# Nanobody variants against ribonuclease VapC

The target was ribonuclease VapC from Actinomycetes.

Target sequence: MTYLLDTNVLSETRKRNADPGVREWMSGTPLTAVHLSALTIGEVGRGITKVRTRGDGRQADVFAEWLDNVVETYADRIAPVTVDVARAWADQDLATRGSAVDQLIAATAKVHGWTVITRNTKDFEHTGVAVINPFTG

Starting nanobody (numbered sequentially along the chain, as is the target): DVQLVESGGGLVQPGGSLRLSCAASESIFRGHVMAWYRQGPGEQRELVAVITSRGITLYADSVKGRFTISRDNAKNMVYLLMSNLRPEDTAVYYCNRIFPGPWGQGTQVTVSS

The predicted pose of the binder on its target:
């Protein structure tokens, strides 16, 4: 039980032409070894709200059901933002790049000893967590 | 334990029609967004059509107006009715939920004169 997906990797899995490296990595990795952050659920949900607000209700409905499926499938492998995570975030090197959400994903991985799966390895530099980029392109 | 079985592929002339079927285990099917994917020769697997548990559909632009996805929730079945087939529709077709996991064997569709 060793991996934490960032939001971009999870979102890639629903794309029409998902990156073959991401697809192969996900297919070859036991589902029980893969975790999500509650923040990733939130980020995807915010994206769905944006789609709906601009008037793309059919697409928003499809993505909303897909997100419900993700939440059900991952169940107890969706990690909350705990006090330990917040404290690990506070201790991060101030040179750390990336959004606050990326920083908290890194802090989550550090608390649990998980490897972050991401395209944007630079966003996780200086966080002290192991990082894998599954993208081929 | 077999969880996905695609069928209904075959050889068809351009302009022809086929109806693909997918039998899914309840754990994969119930309540899930289901999809058809295809993988042409030398190509990446791509999403073709999507259907929610409540019947809302989306299609790739390349098949819109020619393909129709449907589902039978009582039987855990997904279907793809393909009309006006073109050589570029030649591919192995797979069904799945929109989530990484095991794939079925797929069903070959060949559109050739």
């Amino acid at each position: 039980m060793t991996y934490l997906l960032d939001t971009n990797v999870l979102s890639e899995t629903r794309k029409r032409n998902a990156d073959p490296g991401v697809r192969e990595w996900m297919s070859g990795t036991p589902l029980t070894a893969v975790h999500l952050s509650a923040l990733t659920i939130g980020e995807v949900g915010r994206g769905i709200t944006k789609v709906r607000t601009r008037g793309d209700g059919r697409q928003a409905d499809v993505f909303a059901e897909w997100l419900d499926n993700v939440v059900e499938t991952y169940a107890d492998r969706i990690a909350p933002v705990t006090v330990d995570v917040a404290r690990a975030w506070a201790d991060q090197d101030l040179a750390t790049r990336g959004s606050a959400v990326d920083q908290l994903i890194a802090a989550t991985a550090k608390v649990h000893g998980w490897t972050v799966i991401t395209r944007n390895t630079k966003d996780f530099e200086h966080t002290g967590v192991a990082v894998i980029n599954p993208f081929t392109g | 334990d077999v969880q996905l079985v695609e069928s209904g592929g075959g050889l068809v002339q351009p302009g022809g029609s086929l109806r693909l079927s997918c039998a899914a285990s309840e754990s994969i099917f119930r309540g899930h967004v289901m999809a058809w994917y295809r993988q042409g020769p030398g190509e990446q697997r791509e999403l073709v059509a999507v259907i929610t548990s409540r019947g809302i559909t989306l299609y790739a632009d390349s098949v819109k107006g020619r393909f129709t996805i449907s589902r039978d929730n009582a039987k855990n079945m997904v279907y793809l009715l393909m009309s006006n087939l073109r050589p570029e529709d030649t591919a192995v077709y797979y069904c799945n939920r929109i989530f990484p996991g095991p794939w079925g064997q797929g069903t070959q569709v060949t559109v050739s004169s």

All structures and binding effects here are model predictions, and experiments might show otherwise.

## 1. Val33Ile

Against the target, the Val33Ile variant was predicted to perform far worse than the starting design, which remained the baseline. In CDR1 of the binder, Val33 had rested against Glu65 and Trp66 on a target helix, with its backbone hydrogen-bonded to Asn69. With isoleucine, the complex could not be modelled with confidence. Isoleucine is only a methylene larger, so the result suggested a snug site with little room to spare.

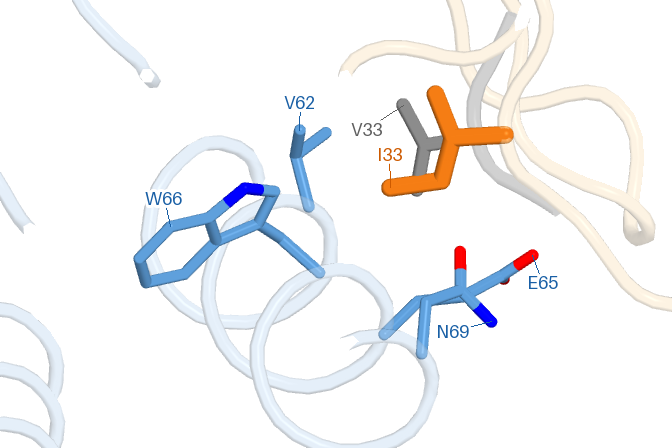
Val33Ile near target Val62, Glu65, Trp66 and Asn69, with the old side chain in gray, the new one in orange and target residues in blue. Dashes in these pictures mark polar contacts in a single prediction; only those that persist from model to model count as bonds in the text.

## 2. Gly31Tyr/Phe99Val

The computed call on Gly31Tyr/Phe99Val was worse than the baseline, and the pair was dropped. Tyr31 in CDR1 kept the backbone hydrogen bond that glycine had made to target Asn69. In CDR3, Phe99 had reached target Leu31, Thr73 and Tyr74, whereas the shorter valine lay against Asn69, Val70 and Thr73. Binder Val33 and Ile98 also lost their packing on target Trp66 and Arg14, respectively, and the backbone bond from Ile98 to Trp66 disappeared. Removing the ring may have unsettled CDR3, though neither mutation was tested alone.

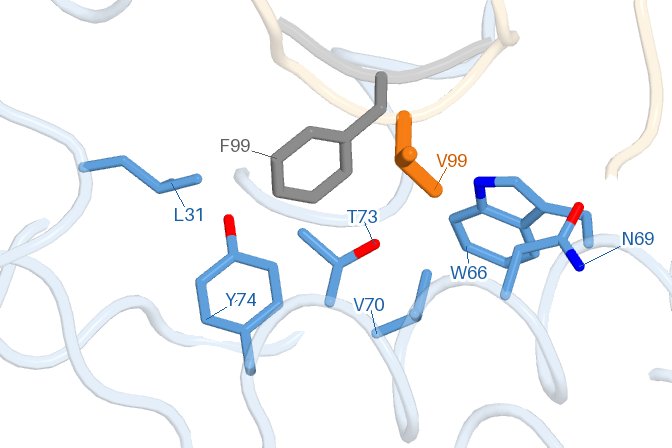
Phe99Val with target Leu31, Trp66, Asn69, Val70, Thr73 and Tyr74.

## 3. Gly31Ala/Thr57Gln

With Gly31Ala/Thr57Gln, the complex was predicted to form far less readily, so the baseline stood. Gly31 had bonded to target Asn69 through its backbone, and Thr57 in CDR2 had bonded to target Arg58 through both backbone and side chain. No reliable binding geometry emerged for the variant. The old contacts did not explain so large a loss, since alanine and glutamine can both make backbone bonds.

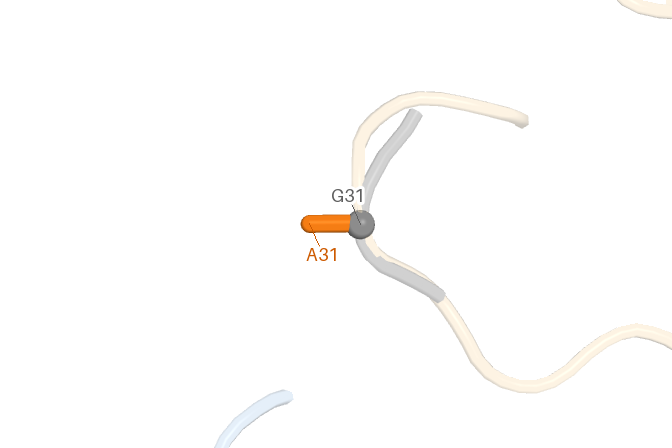
Gly31Ala, with no target residue close enough to be drawn.

## 4. Ile98Tyr

Ile98Tyr was predicted to outperform the baseline and took its place. Ile98 in CDR3 had packed against target Arg14 and Trp66, with a backbone bond to the latter. Tyrosine lost that bond but kept the packing, extended it to Val62 and Phe63, and hydrogen-bonded to the backbone of Arg14. A ring tipped with a hydroxyl appeared to suit this site, covering nonpolar surface while satisfying a main-chain polar group.

Elsewhere, binder Tyr37 gained contact with target Arg23, and Phe99 shifted from target Leu31 toward Val70. Binder Val33 and Pro100 came away from Trp66 and Thr13, respectively.

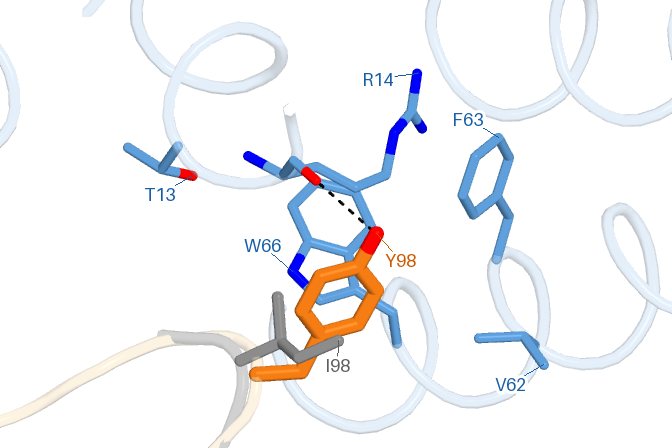
Ile98Tyr with target Thr13, Arg14, Val62, Phe63 and Trp66.

## 5. Gly31Asn/Leu58Val/Tyr98Ala

For Gly31Asn/Leu58Val/Tyr98Ala, the modelled verdict was far worse, and the variant was set aside. Asn31 preserved the backbone bond to target Asn69, and Val58 in CDR2 met the same target residues as leucine: Arg58, Gln59 and Val62. Ala98, however, only grazed Trp66, giving up the tyrosine's hydrogen bond and its packing against Arg14, Val62 and Phe63. The emptied site was the likeliest cause, and new contacts from binder Val50 to Val62 and Phe99 to Trp66 did not compensate.

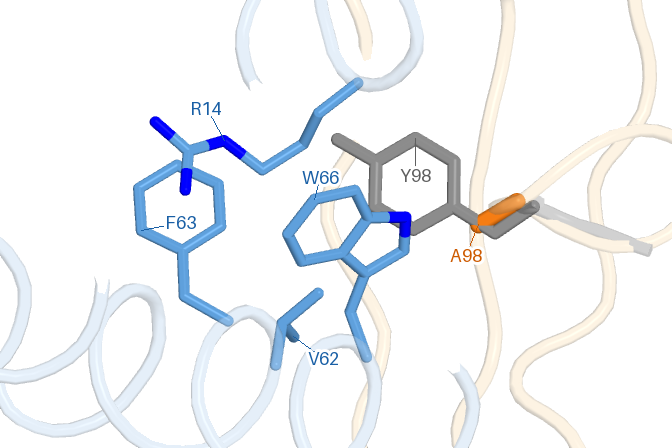
Tyr98Ala with target Arg14, Val62, Phe63 and Trp66.

## 6. Thr52Ser/Ile56Gly/Tyr98Trp

The binder carrying Thr52Ser/Ile56Gly/Tyr98Trp was expected to associate far less readily than the baseline and was not kept. Trp98 reproduced the tyrosine's contacts, but CDR2 loosened. Thr52 had leaned on target Val62 and Glu65, which serine hardly reached, and glycine gave up the packing of Ile56 against Asp61. Binder Thr57 lost its backbone bond to target Arg58, and Leu58 its packing on the same residue. In the framework, Arg45 gained a backbone bond to target Arg23 as Tyr37 left it. Trimming the β-branched side chains plausibly weakened CDR2's hold on the helix, although the tryptophan could have contributed.

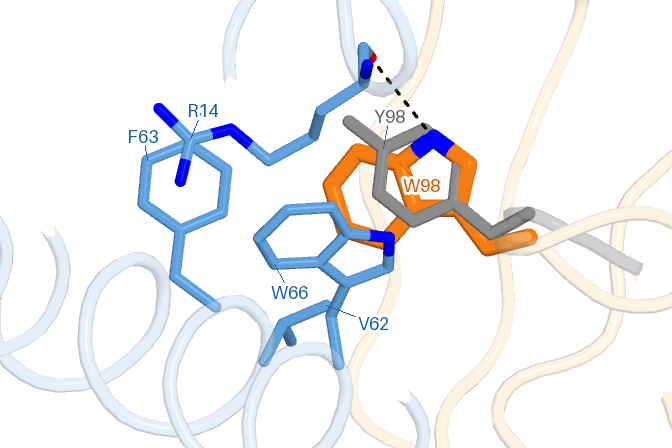
Tyr98Trp with target Arg14, Val62, Phe63 and Trp66.

## 7. Thr57Val

Against VapC, Thr57Val was predicted to perform on par with the baseline, which was retained. Valine has the shape of threonine without its hydroxyl. Both the side-chain and backbone bonds to target Arg58 vanished, leaving a glancing contact, and binder Tyr37 came off target Arg23. These interactions therefore seemed to contribute little, perhaps because water can readily replace the partners of an exposed arginine.

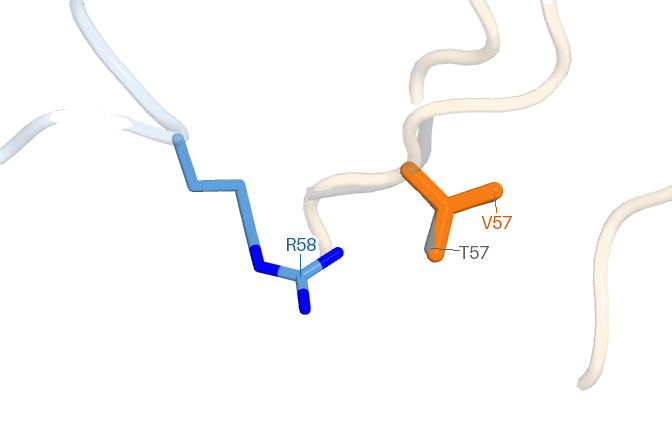
Thr57Val beside target Arg58.

## 8. Thr52Leu/Arg54His/Tyr59Phe

Thr52Leu/Arg54His/Tyr59Phe drew a computed call of far worse and was discarded. All three positions lay in CDR2. Thr52 had sat against target Val62 and Glu65, Arg54 had only brushed Glu65, and Tyr59 had made a backbone bond to Arg16 in a target loop. The variant yielded no trustworthy placement on the target. Crowding by the longer leucine was one possible reason, but its effect could not be separated from the others.

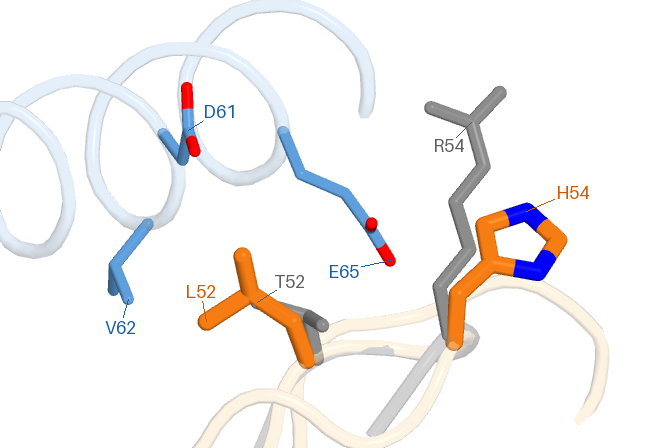
Arg54His and Thr52Leu, laid onto the earlier design's pose, with target Asp61, Val62 and Glu65.

## 9. Arg54Ser

After Arg54Ser, the complex was predicted to form about as readily as before, and the baseline was unchanged. Like the arginine, serine made only marginal contact with target Glu65. A positive charge near a glutamate might look useful, but this arginine had formed no salt bridge, which probably explained why it was dispensable.

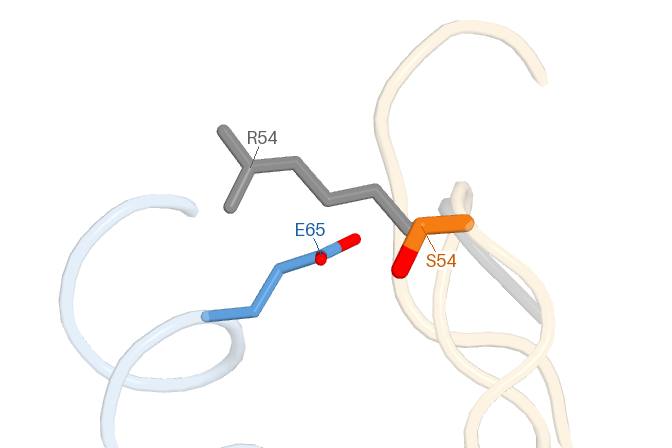
Arg54Ser beside target Glu65.

## 10. Ile56Val/Leu58Val

The Ile56Val/Leu58Val variant was modelled as performing about level with the baseline and was not adopted. Val56 kept the isoleucine's contact with target Asp61 and added Arg58, while Val58 retained all of the leucine's partners. Binder Val33 regained target Trp66, Val50 met Val62, and the Arg45 backbone replaced Tyr37 at Arg23. Slightly smaller branched side chains were apparently enough to cover this part of the helix.

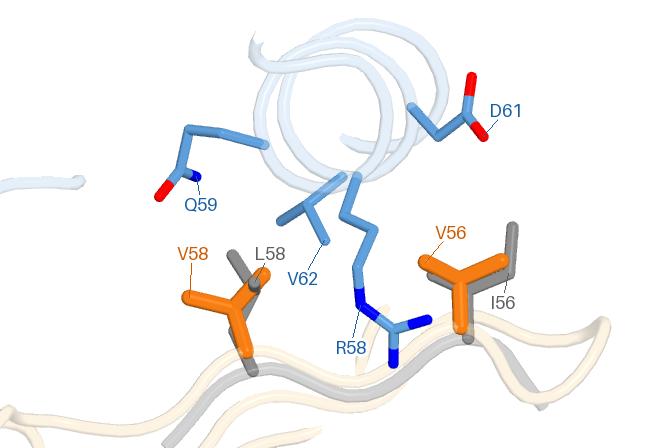
Leu58Val and Ile56Val with target Arg58, Gln59, Asp61 and Val62.

## 11. Ser53Met/Tyr98Asn

The predicted call for Ser53Met/Tyr98Asn was far worse, leaving the baseline in place. Ser53 in CDR2 had bonded to target Glu65 through both backbone and side chain, and Tyr98 had spanned Arg14, Val62, Phe63 and Trp66. The model could not settle on a complex for the variant. Methionine lacks a hydroxyl to offer the glutamate, and asparagine is much shorter and more polar than tyrosine, so either change could have been responsible.

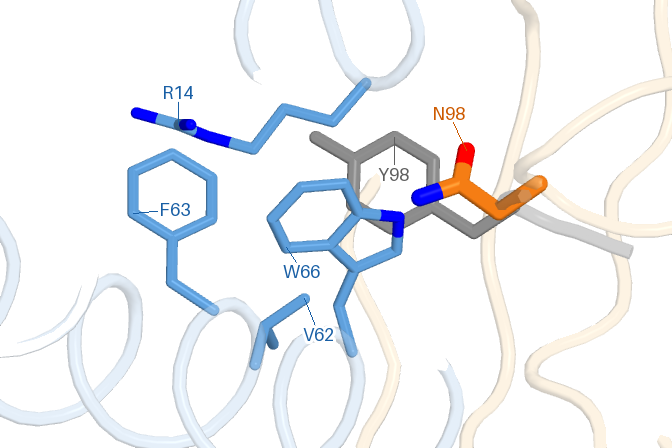
Tyr98Asn with target Arg14, Val62, Phe63 and Trp66.

## 12. Tyr98Trp

With Tyr98Trp alone, the complex was expected to form less readily, and tyrosine stayed in the baseline. Tryptophan packed against the same target residues and also bonded to the Arg14 backbone. At target Arg23, binder Gln44 and Arg45 gained hydrogen bonds while Tyr37 lost contact. The contacts did not account for the decline, though the bulkier indole may have fitted less comfortably. The loss was smaller than in variant 6, suggesting that the CDR2 mutations there had added a cost of their own.

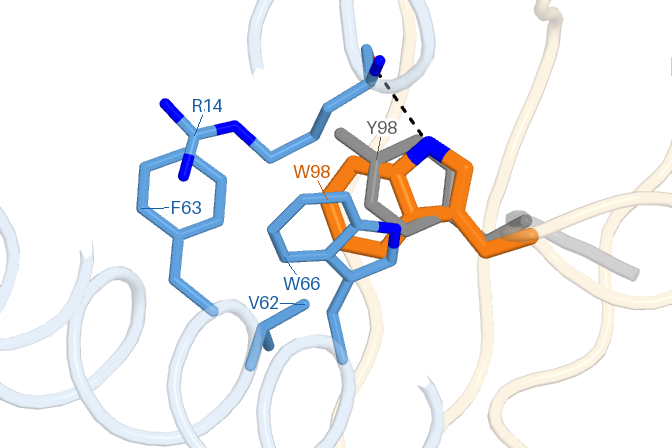
Tyr98Trp among target Arg14, Val62, Phe63 and Trp66.

## 13. Gly31Asn/Thr57Tyr/Tyr59Ile

Against the target, Gly31Asn/Thr57Tyr/Tyr59Ile was predicted to perform better, and it became the baseline. Asn31 kept the backbone bond to target Asn69. Tyr57 kept the backbone bond to target Arg58 but not the threonine's side-chain bond. Ile59 made no lasting contact, giving up the backbone bond of Tyr59 to target Arg16.

That arginine instead formed a salt bridge with framework Glu46, as it had in the starting design. Binder Val50 also packed against target Val62, while Tyr37 left Arg23. The benefit may thus have been indirect, arising from how the nanobody sat, and no single mutation could be credited.

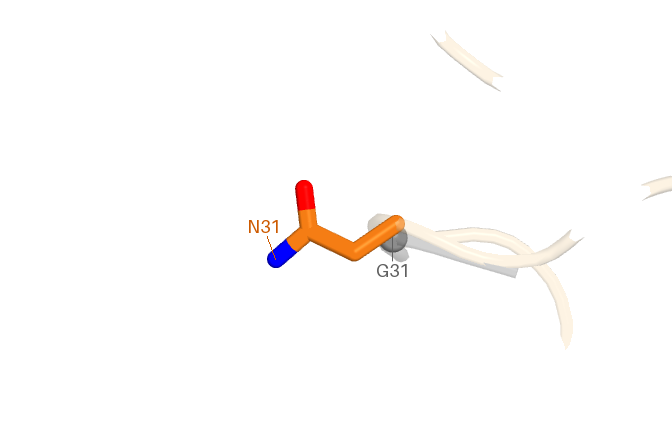
Gly31Asn, with no target residue near enough to be shown.

## 14. Arg97Lys/Gly101Tyr

The computed call on Arg97Lys/Gly101Tyr was better, and both CDR3 mutations were carried forward. Neither arginine nor lysine at position 97 touched the target consistently. Gly101 had made no stable contact either, and tyrosine only skimmed target Arg23 and Ser27. Framework Trp103 now packed against Arg23, while Tyr98 lost contact with Phe63. Replacing a flexible glycine might have steadied the loop, and an indole is a good partner for arginine, but the contacts did not establish the cause.

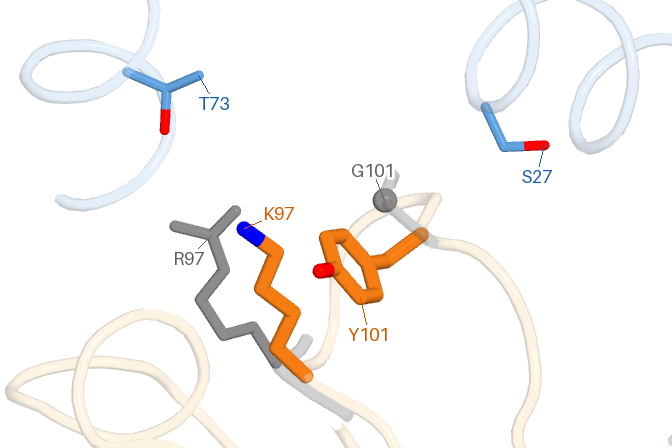
Gly101Tyr and Arg97Lys with target Ser27 and Thr73.

## 15. Tyr98Glu/Pro100Gly

Given Tyr98Glu/Pro100Gly, the binder was predicted to form its complex far less readily, and the baseline held. Tyr98 had both packed against and hydrogen-bonded to target Arg14 and Trp66, and Pro100 had rested on Thr13 and Met26. No dependable pose was found for the variant. Glutamate put a charge in place of an aromatic ring, while glycine removed proline's packing surface and rigidity. Either could have undone the hold of CDR3.

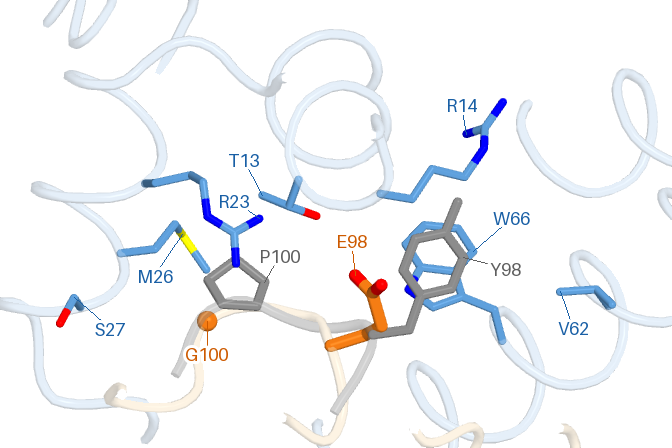
Tyr98Glu and Pro100Gly with target Thr13, Arg14, Arg23, Met26, Ser27, Val62 and Trp66.

## Final design

The best design was variant 14, carrying Gly31Asn/Thr57Tyr/Tyr59Ile/Arg97Lys/Ile98Tyr/Gly101Tyr. It was predicted to bind far better than the starting nanobody, with a confidently modelled interface.

Final sequence: DVQLVESGGGLVQPGGSLRLSCAASESIFRNHVMAWYRQGPGEQRELVAVITSRGIYLIADSVKGRFTISRDNAKNMVYLLMSNLRPEDTAVYYCNKYFPYPWGQGTQVTVSS

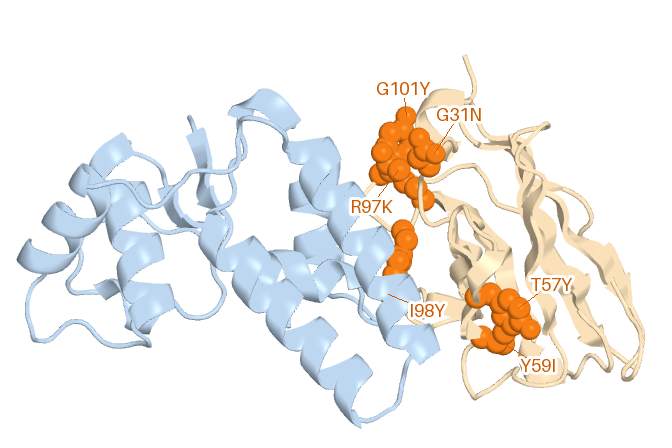
The final complex, with the target in pale blue, the binder in pale orange and side chains that differ from the start as orange spheres.

## What the predictions favored

The clearest preference was for tyrosine at binder position 98, lying against target Arg14 and Trp66 and bonding to the Arg14 backbone. Isoleucine and tryptophan were both predicted to be inferior. The best design also kept nonpolar rings nearby, with Phe99 on target Val70, Thr73 and Tyr74, and Pro100 on Thr13 and Met26.

Along the target helix from Arg58 to Asn69, the predictions favored compact side chains: Val33 against Glu65 and Trp66, Thr52 against Val62 and Glu65, and Ser53 bonding to Glu65. Branched aliphatic residues served at binder positions 56 and 58, while positions 54 and 57 each accepted a change at no apparent cost. Asn31, Tyr57, Ile59, Lys97 and Tyr101 were supported only in their combinations. The framework completed the interface, with Glu46 and Leu47 at target Arg16 and Trp103 at Arg23.

The predictions argued against isoleucine at position 33 and against small or charged residues at 98. Resizing Thr52, replacing Ser53, or stripping back Ile56 to glycine, Phe99 to valine or Pro100 to glycine also looked risky, although those changes were only tried alongside others.